Designing an antibody Fv against a Fusobacterium immunity protein

The starting design is an antibody Fv whose VH and VL loops rest against an Immunity protein 45 domain-containing protein from Fusobacterium. All structures and binding outcomes here are predictions from modeled complexes, not measurements.

Target: MKLLIDYTEKIQKGKVYKLINYPKKTLWRGTTFRCPGEYPFEKIVDFMILDNITGFSIYSTTGRHAGQLLCFFPKEALSTENNVWGISTEWVIENWDKWIYSDCAVEDVYIYKPMDPKSLKP

Starting design: VH: QVQLQQSGPEVVKPGASVKMSCKASGYPFLYHYLHWVRQKPGQGLDWIGYIFAFLGLTDYDEKFKGKATLTSDTSTSTAYMELSSLRSEDTAVYYCARGGFAGMPRVAVSYWGQGTLVTVSS VL: DIVMTQSPDSLAVSLGERVTMNCKSSQSLLDSDYGEDLLAWYQQKPGQSPKLLIYWASDLKSGVPDRFSGSGSGTDFTLTISSVQAEDVAVYYCQQSLPSPTFGGGTKLEIK

Folding the sequences together gives this model.
Amino acid sequence: MKLLIDYTEKIQKGKVYKLINYPKKTLWRGTTFRCPGEYPFEKIVDFMILDNITGFSIYSTTGRHAGQLLCFFPKEALSTENNVWGISTEWVIENWDKWIYSDCAVEDVYIYKPMDPKSLKP
Amino acid sequence: QVQLQQSGPEVVKPGASVKMSCKASGYPFLYHYLHWVRQKPGQGLDWIGYIFAFLGLTDYDEKFKGKATLTSDTSTSTAYMELSSLRSEDTAVYYCARGGFAGMPRVAVSYWGQGTLVTVSS
Amino acid sequence: DIVMTQSPDSLAVSLGERVTMNCKSSQSLLDSDYGEDLLAWYQQKPGQSPKLLIYWASDLKSGVPDRFSGSGSGTDFTLTISSVQAEDVAVYYCQQSLPSPTFGGGTKLEIK
């Protein structure tokens, strides 16, 4: 647990949040969940929220299974905030086991932003 | 908690059919493969096939084609296997087991149901 | 179909002894895309469902005691228990997870 936190802080600049303590009510496309992985994933696995035309999906983005679908979010998962297009944080927390990745306890999930292109070289 | 609760034991006569169930909870049933495995008394394990509920995909070992039929009901997170034209050599325990996510058909199963005993006797 | 052959059929050992058992496949189990051997080991205790112990030939499933280890590659694989405990009485199965998965015939472990 401490090792996963330390690793995430080295990679992602800024404050690292656990999903269960995330302050925003809406999760936007590109939001990434970092989890301790169980077989068939590596010991750390990332899942990213992707925008579809009519909704959202979540895919693995790390390791040998990068690009593999976990689920399409149901319409009930959509944020209820006015004028936003994203997924409800509360819904994800409440439905983590049924919809996303039950092999990781929701209390062990960390959240971070997409990679900042300013930190990259062409 | 991942759980696979299988239906109770069946005693049937040769030539009959039996339909057994595997109720899943604690994980994303729709987006996982679910496998079926046979174990005859005092013998080893035979893979029967899988179902992937999201796409309605099934695949069967050759010796079970025409013998086993795999279906599911996503609203109840329940998989079914029907065995037809039963003979005494079909007497066995039948297990369901959770496989990998979409795109992961080569993943070993990690969570097993308790098994359903089917006894075929005259 | 890939034939999985386990040996020996049964073993009887004393508590604390080191045990090895073998699994041989009729074809290489090496996954050409990722370089992993698609070989798993299961433990089935009397009256229970199988339990996954080892995947990719040598990786321990979480929660499995470290007295269990797997080795080998290609077509020849070994499961080792470094110091057998009473709760290790079971039948051990290997499985290849290439398309159309197949299981070995099992090795029964007993305590003398």
């Amino acid at each position: 647990m401490k090792l996963l936190i330390d690793y995430t802080e080295k990679i992602q600049k800024g404050k690292v949040y656990k999903l269960i303590n995330y302050p925003k009510k809406t999760l936007w496309r590109g939001t990434t969940f970092r989890c301790p992985g169980e077989y068939p994933f590596e010991k750390i696995v990332d899942f990213m929220i992707l925008d579809n035309i009519t909704g959202f999906s979540i895919y693995s983005t790390t390791g040998r299974h990068a690009g593999q679908l976990l689920c399409f979010f149901p319409k009930e998962a959509l944020s209820t905030e006015n004028n936003v297009w994203g997924i409800s944080t509360e819904w994800v927390i409440e439905n983590w086991d049924k919809w996303i990745y039950s092999d990781c306890a929701v209390e062990d999930v960390y959240i971070y932003k997409p990679m900042d292109p300013k930190s990259l070289k062409p | 908690q991942v759980q696979l609760q299988q239906s109770g034991p069946e005693v049937v006569k040769p030539g009959a059919s039996v339909k057994m169930s595997c109720k899943a909870s604690g994980y994303p049933f729709l987006y996982h493969y679910l496998h079926w495995v046979r174990q005859k008394p005092g013998q080893g394990l035979d893979w029967i096939g899988y179902i992937f509920a999201f796409l309605g995909l099934t695949d069967y070992d050759e010796k079970f084609k025409g013998k086993a039929t795999l279906t599911s009901d996503t609203s109840t997170s329940t998989a079914y296997m029907e065995l037809s034209s039963l003979r005494s050599e079909d007497t066995a325990v039948y297990y369901c087991a959770r496989g990998g996510f979409a795109g992961m058909p080569r993943v070993a199963v990690s969570y097993w149901g308790q098994g359903t005993l089917v006894t075929v006797s005259s | 179909d890939i034939v999985m052959t386990q040996s020996p059929d049964s073993l009887a050992v004393s508590l604390g002894e080191r045990v090895t058992m073998n699994c041989k496949s009729s074809q290489s189990l090496l996954d050409s895309d990722y370089g992993e051997d698609l070989l798993a080991w299961y433990q089935q205790k009397p009256g229970q469902s199988p339990k996954l112990l080892i995947y990719w030939a040598s990786d321990l499933k979480s929660g499995v005691p470290d007295r269990f280890s797997g080795s080998g590659s290609g077509t020849d694989f070994t499961l080792t228990i470094s110091s057998v405990q009473a709760e290790d009485v079971a039948v051990y199965y290997c499985q290849q997870s290439l398309p159309s998965p197949t299981f070995g015939g099992g090795t029964k472990l007993e305590i003398k």

Numbering runs sequentially along each chain. In CDR-H1, VH Tyr31 lies across target Leu69 to Phe72. In CDR-H3, VH Phe101 and Met104 meet target Phe41, while VH Arg98 pairs with target Asp103. VL Tyr55 and Trp56 flank target Tyr39, and VL Lys61 pairs with target Glu38. Each trial modifies the incumbent, the best design so far, and its edits are kept only if they improve on it.

1. Do VH Pro28Asn, VH Phe101Tyr and VL Glu36Asp strengthen binding? Yes, predicted binding strengthens, and all three are kept. VH Asn28 trades proline's packing for a backbone hydrogen bond to target Lys98, which proline, lacking an amide hydrogen, cannot donate. VH Tyr101 retains the ring contacts with target Phe41, Leu70 and Tyr101. The shorter VL Asp36, in CDR-L1, forms a salt bridge with target Arg64. Any of these could contribute.

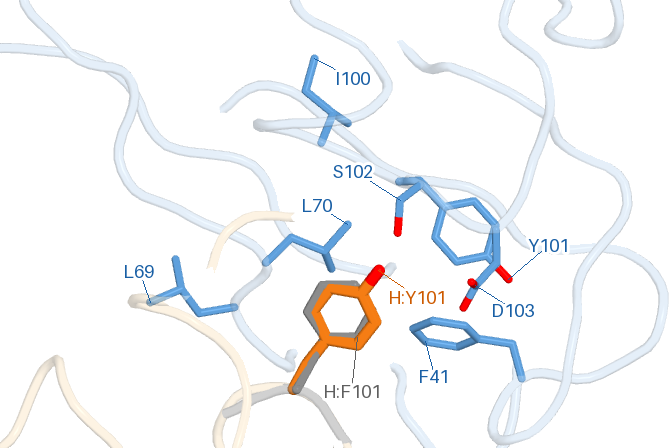
VH Phe101Tyr near target Phe41, Leu70 and Tyr101, with the old side chain gray, the new one orange and the target blue. Each close-up shows one of several predicted models, with close polar atoms joined by dashes; the text counts only contacts that most of the models share.

2. Would I regret ordering VL Ser97Asp and Pro101Ile? Not really; predicted binding is about the same. Neither CDR-L3 position holds a steady target contact before or after. VH Gly103 loses its backbone hydrogen bond to target Gln68 at no evident cost.

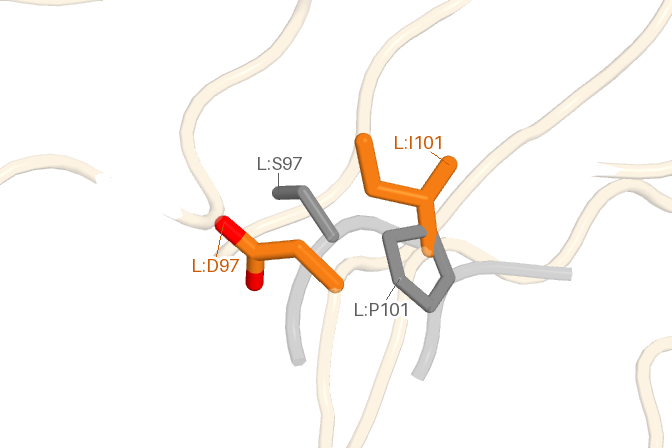
VL Ser97Asp and Pro101Ile, with no target residue near enough to draw.

3. Do VH Thr58Ile, Arg106Tyr and Val107Thr compromise binding? They don't; the modeled binding strengthens, and this becomes the incumbent. VH Thr107, similar in shape to valine, stays against target Tyr39 and Pro40, while the other two positions make no lasting contact. VH Tyr101 now also reaches target Gln68, but the contacts do not clearly explain the gain.

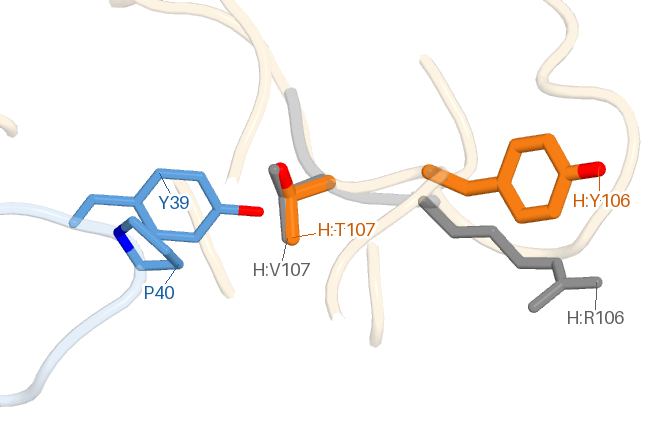
VH Val107Thr and Arg106Tyr beside target Tyr39 and Pro40.

4. Do VH Tyr111Asn, VL Asp31Tyr and VL Lys61Asn weaken binding? Yes, predicted binding is far weaker, and the complex cannot be placed reliably. In the incumbent, VH Tyr111 hydrogen-bonds to target Asp103, and VL Asp31 and Lys61 form salt bridges with target Arg64 and Glu38. Removing both charges and shortening the tyrosine probably sacrifices too much polar pairing.

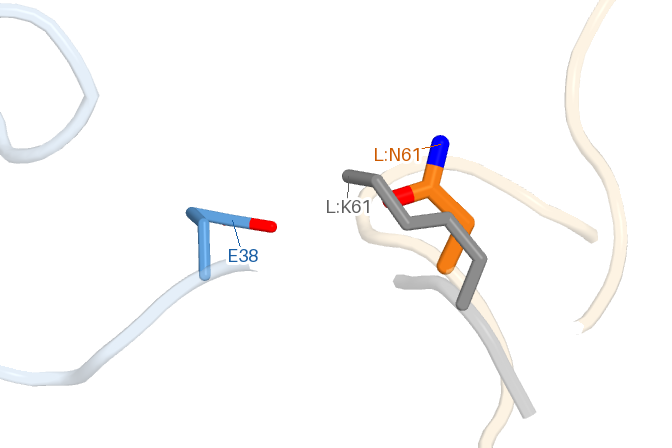
VL Lys61Asn beside target Glu38.

5. Are VH Ala102Thr and VL Tyr55Asn gain-of-affinity substitutions? No, computed affinity falls sharply. VH Thr102 gains a backbone hydrogen bond to target Gln68 and touches Leu69, but VH Gly103 and Thr107 lose their contacts. Framework VL Asn55 still meets target Tyr39, without an aromatic face to offer. A displaced CDR-H3 or the missing ring could be responsible.

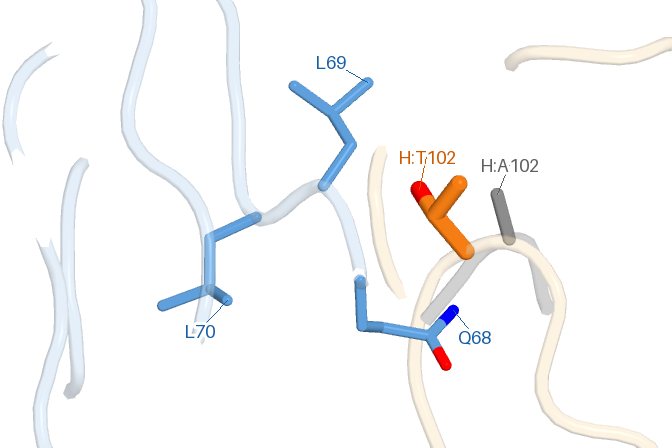
VH Ala102Thr near target Gln68, Leu69 and Leu70.

6. Do VH Tyr31Val, VH Tyr101Asn and VL Leu38Tyr improve recognition of the target? No, predicted recognition is much worse. VH Tyr31 covered target Leu70, Cys71 and Phe72 and hydrogen-bonded to the Phe72 backbone; valine only grazes Leu70. VH Asn101 keeps Phe41 but lets go of Gln68 and Leu70. VL position 38 remains marginal, so the likely cost is uncovering a hydrophobic patch.

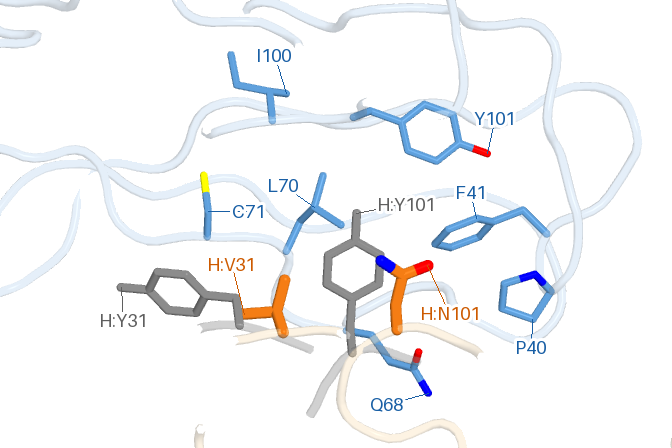
VH Tyr101Asn and Tyr31Val near target Phe41, Gln68, Leu70 and Cys71.

7. Do VH Phe54Met and VL Tyr55Trp strengthen binding? No, it is predicted to get much weaker. In CDR-H2, methionine fails to keep the ring's contact with target Phe72. The larger VL Trp55 reaches target Glu38 as well as Tyr39, but VH Thr107 leaves Tyr39 and Pro40. Either lost aromatic packing or crowding could account for this.

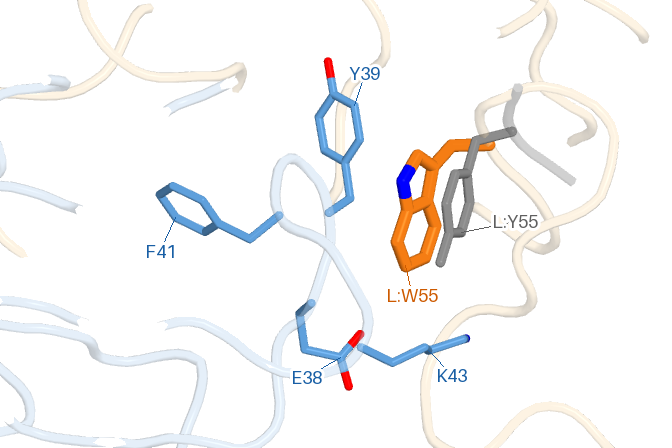
VL Tyr55Trp beside target Glu38 and Tyr39.

8. Would I regret ordering VH Tyr27Phe, VH Gly103Leu and VL Tyr34Arg? Probably; expected binding drops steeply. VL Arg34 hydrogen-bonds to the backbone of target Arg64 but brings two positive charges together, where tyrosine lay uncharged. VH Leu103 loses glycine's backbone bond to target Gln68, and VH position 27 stays peripheral. Repulsion and a less flexible CDR-H3 are both plausible causes.

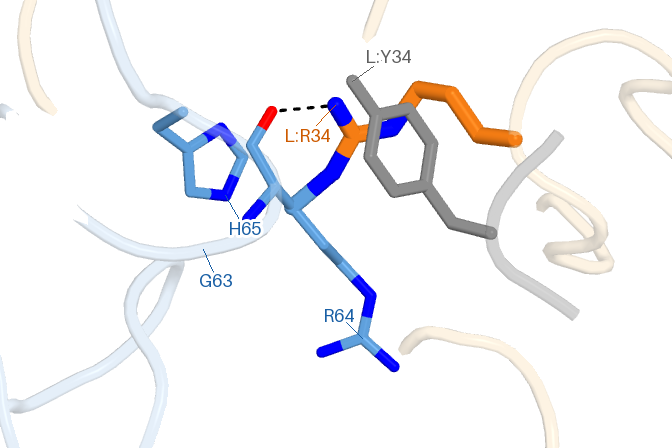
VL Tyr34Arg near target Gly63, Arg64 and His65.

9. Do VH Tyr31Phe, Arg98His and Tyr101Leu compromise binding? Yes, predicted binding is severely compromised, with no dependable docking arrangement. Phenylalanine lacks the hydroxyl to bond with the target Phe72 backbone. Histidine, short and mostly neutral, is a poor replacement for arginine's links to target Ser102 and Asp103. Leucine removes the ring beside target Phe41 and Leu70. These effects cannot be separated.

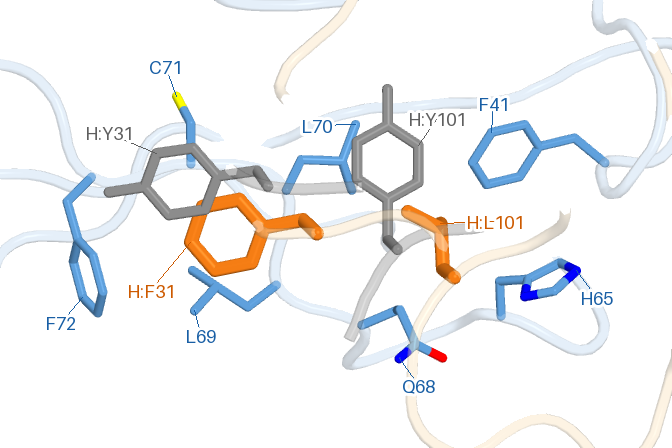
VH Tyr101Leu and Tyr31Phe near target Phe41, Leu70 and Phe72.

10. Do VH Leu57Lys and Val109Phe weaken binding? No, they are predicted to strengthen it, and both join the incumbent. Neither position, in CDR-H2 and CDR-H3 respectively, steadily touches the target before or after, and VH Thr107 loses target Pro40. The contacts leave this gain unexplained.

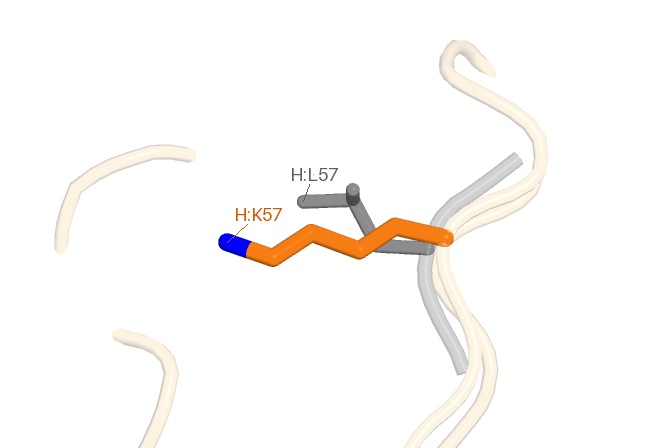
VH Leu57Lys, with no target residue close enough to draw.

11. Do VH Ala102Val, VL Ser97Asp and VL Leu98Tyr bring a gain in affinity? No, they reduce predicted affinity. Alanine only brushed target Gln68; valine rests against Leu69, while VH Tyr101 and Gly103 both lose Gln68. VL Asp97 gains a hydrogen bond to target Tyr39, and VL Tyr98 stays out of contact. The added bulk may unsettle CDR-H3.

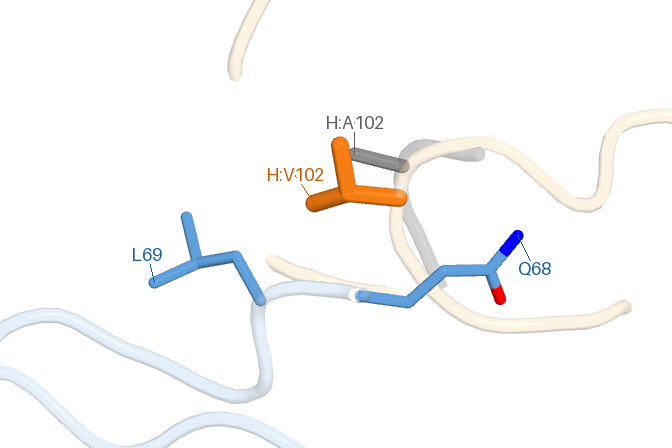
VH Ala102Val beside target Gln68 and Leu69.

12. Do VH Ala102Val and Ser110Thr confer improved recognition? No, modeled recognition worsens. Threonine, with its extra methyl, makes firmer contact with target Tyr39. Valine again meets target Leu69 as VH Gly103 loses its bond to Gln68. Valine is the edit shared with the previous trial.

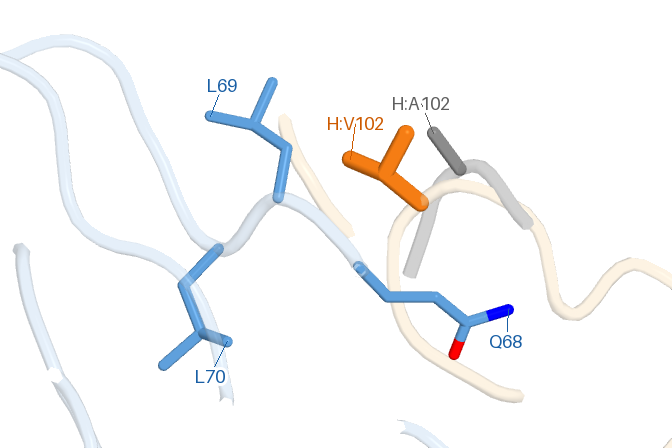
VH Ala102Val near target Gln68, Leu69 and Leu70.

13. Do VH Gly56Asn, Ala102Val and Ser110Thr strengthen binding? No, computed binding gets weaker. VH position 56 stays clear of the target, and the other two edits make the same contacts as before. VH Tyr101 gains a hydrogen bond to target Asp103, but it and VH Gly103 lose Gln68.

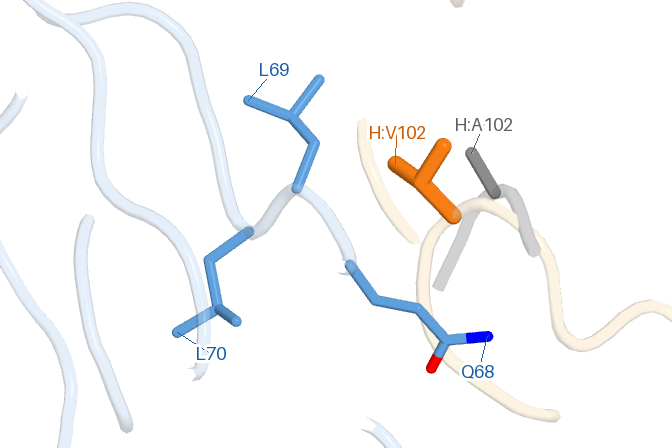
VH Ala102Val with target Gln68, Leu69 and Leu70.

14. Would I regret ordering VH Ala102Val and VL Ser97Asp? Probably; predicted binding gets worse. Valine touches target Leu69 and aspartate bonds to target Tyr39. This time VH Gly103 keeps its bond to Gln68, so losing that bond cannot be the whole explanation. Since VL Ser97Asp appeared harmless in trial 2, on an earlier incumbent, suspicion falls on valine.

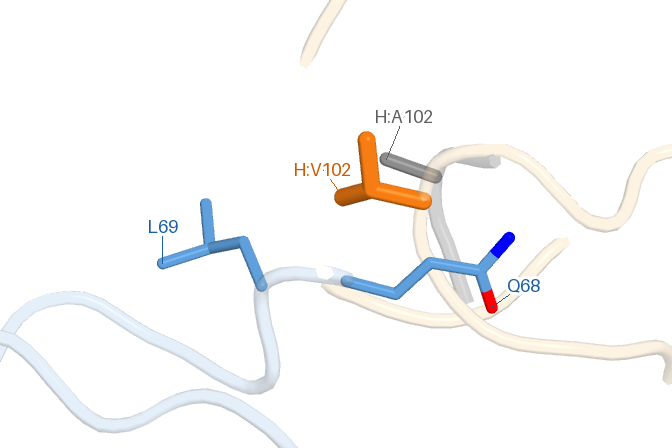
VH Ala102Val next to target Gln68 and Leu69.

15. Do VH His32Leu, Gly56Asn and Ser110Thr compromise binding? No, predicted binding is essentially intact, though no better, so the incumbent stands. VH Thr110 settles against target Tyr39, and the other positions have no steady contact. Two of these edits accompanied VH Ala102Val in trial 13, which further implicates valine.

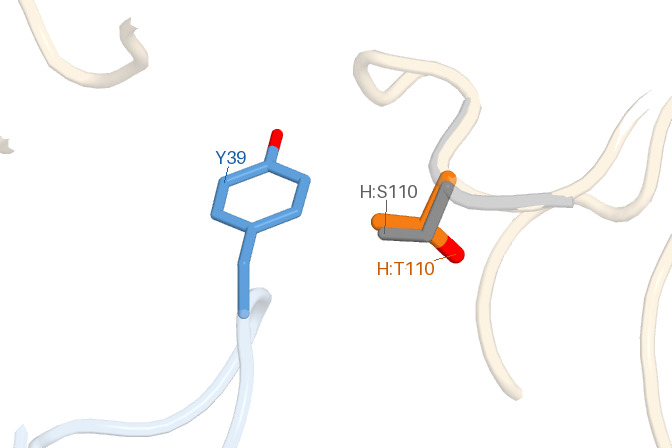
VH Ser110Thr beside target Tyr39.

16. Do VH Tyr31Lys, VH Phe54Leu and VL Tyr34Asp weaken binding? Yes, greatly in the prediction, which finds no trustworthy pose. The two VH rings that met target Phe72 are gone, and lysine would bring a charge to a hydrophobic patch. Aspartate could in principle pair with target Arg64, where VL Tyr34 lay, but any such benefit is not enough.

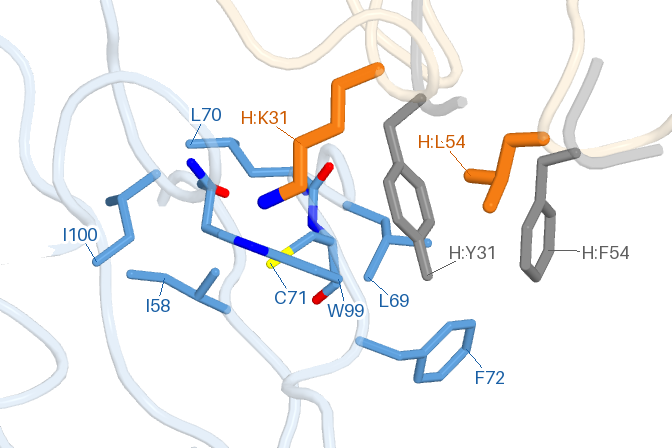
VH Tyr31Lys and Phe54Leu, laid onto the incumbent's pose, near target Leu70, Phe72 and Trp99.

The best design overall comes from trial 10 and includes the edits of trials 1 and 3. Its predicted binding is far better than the start's, with moderate confidence in the interface.

Final design: VH: QVQLQQSGPEVVKPGASVKMSCKASGYNFLYHYLHWVRQKPGQGLDWIGYIFAFLGKIDYDEKFKGKATLTSDTSTSTAYMELSSLRSEDTAVYYCARGGYAGMPYTAFSYWGQGTLVTVSS VL: DIVMTQSPDSLAVSLGERVTMNCKSSQSLLDSDYGDDLLAWYQQKPGQSPKLLIYWASDLKSGVPDRFSGSGSGTDFTLTISSVQAEDVAVYYCQQSLPSPTFGGGTKLEIK

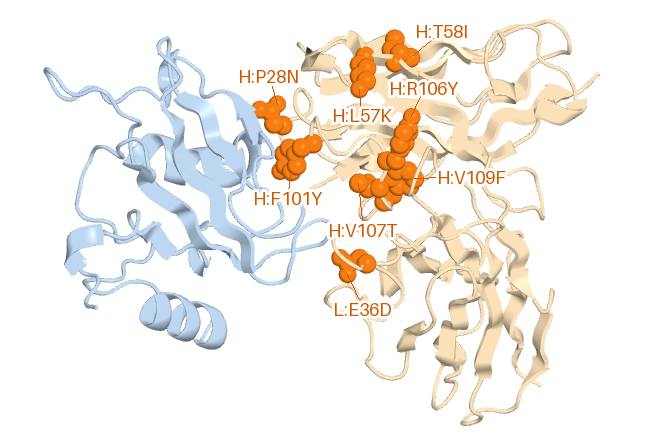
The final complex, with the target pale blue, the binder pale orange and side chains changed from the start as orange spheres.

The predictions favor aromatic cover for this target's hydrophobic surfaces: VH Tyr31 and Phe54 at target Phe72, VH Tyr101 at Phe41 and Leu70, and VL Tyr55 and Trp56 at Tyr39. VH Met104 adds nonpolar contact at target Pro40 and Phe41. They also favor complementary charges, with VL Asp31 and Asp36 joining Tyr34 at target Arg64, VL Lys61 at Glu38, and VH Arg98 at Asp103, where VH Tyr111 adds a hydrogen bond. VH Asn28 offers its backbone to target Lys98.

Because every trial combined edits, individual preferences remain inferences. The predictions favor keeping VH Ala102 and Gly103 small, and argue against branched side chains at VH 102, positive charge beside target Arg64, and trading away the interface's rings or salt bridges.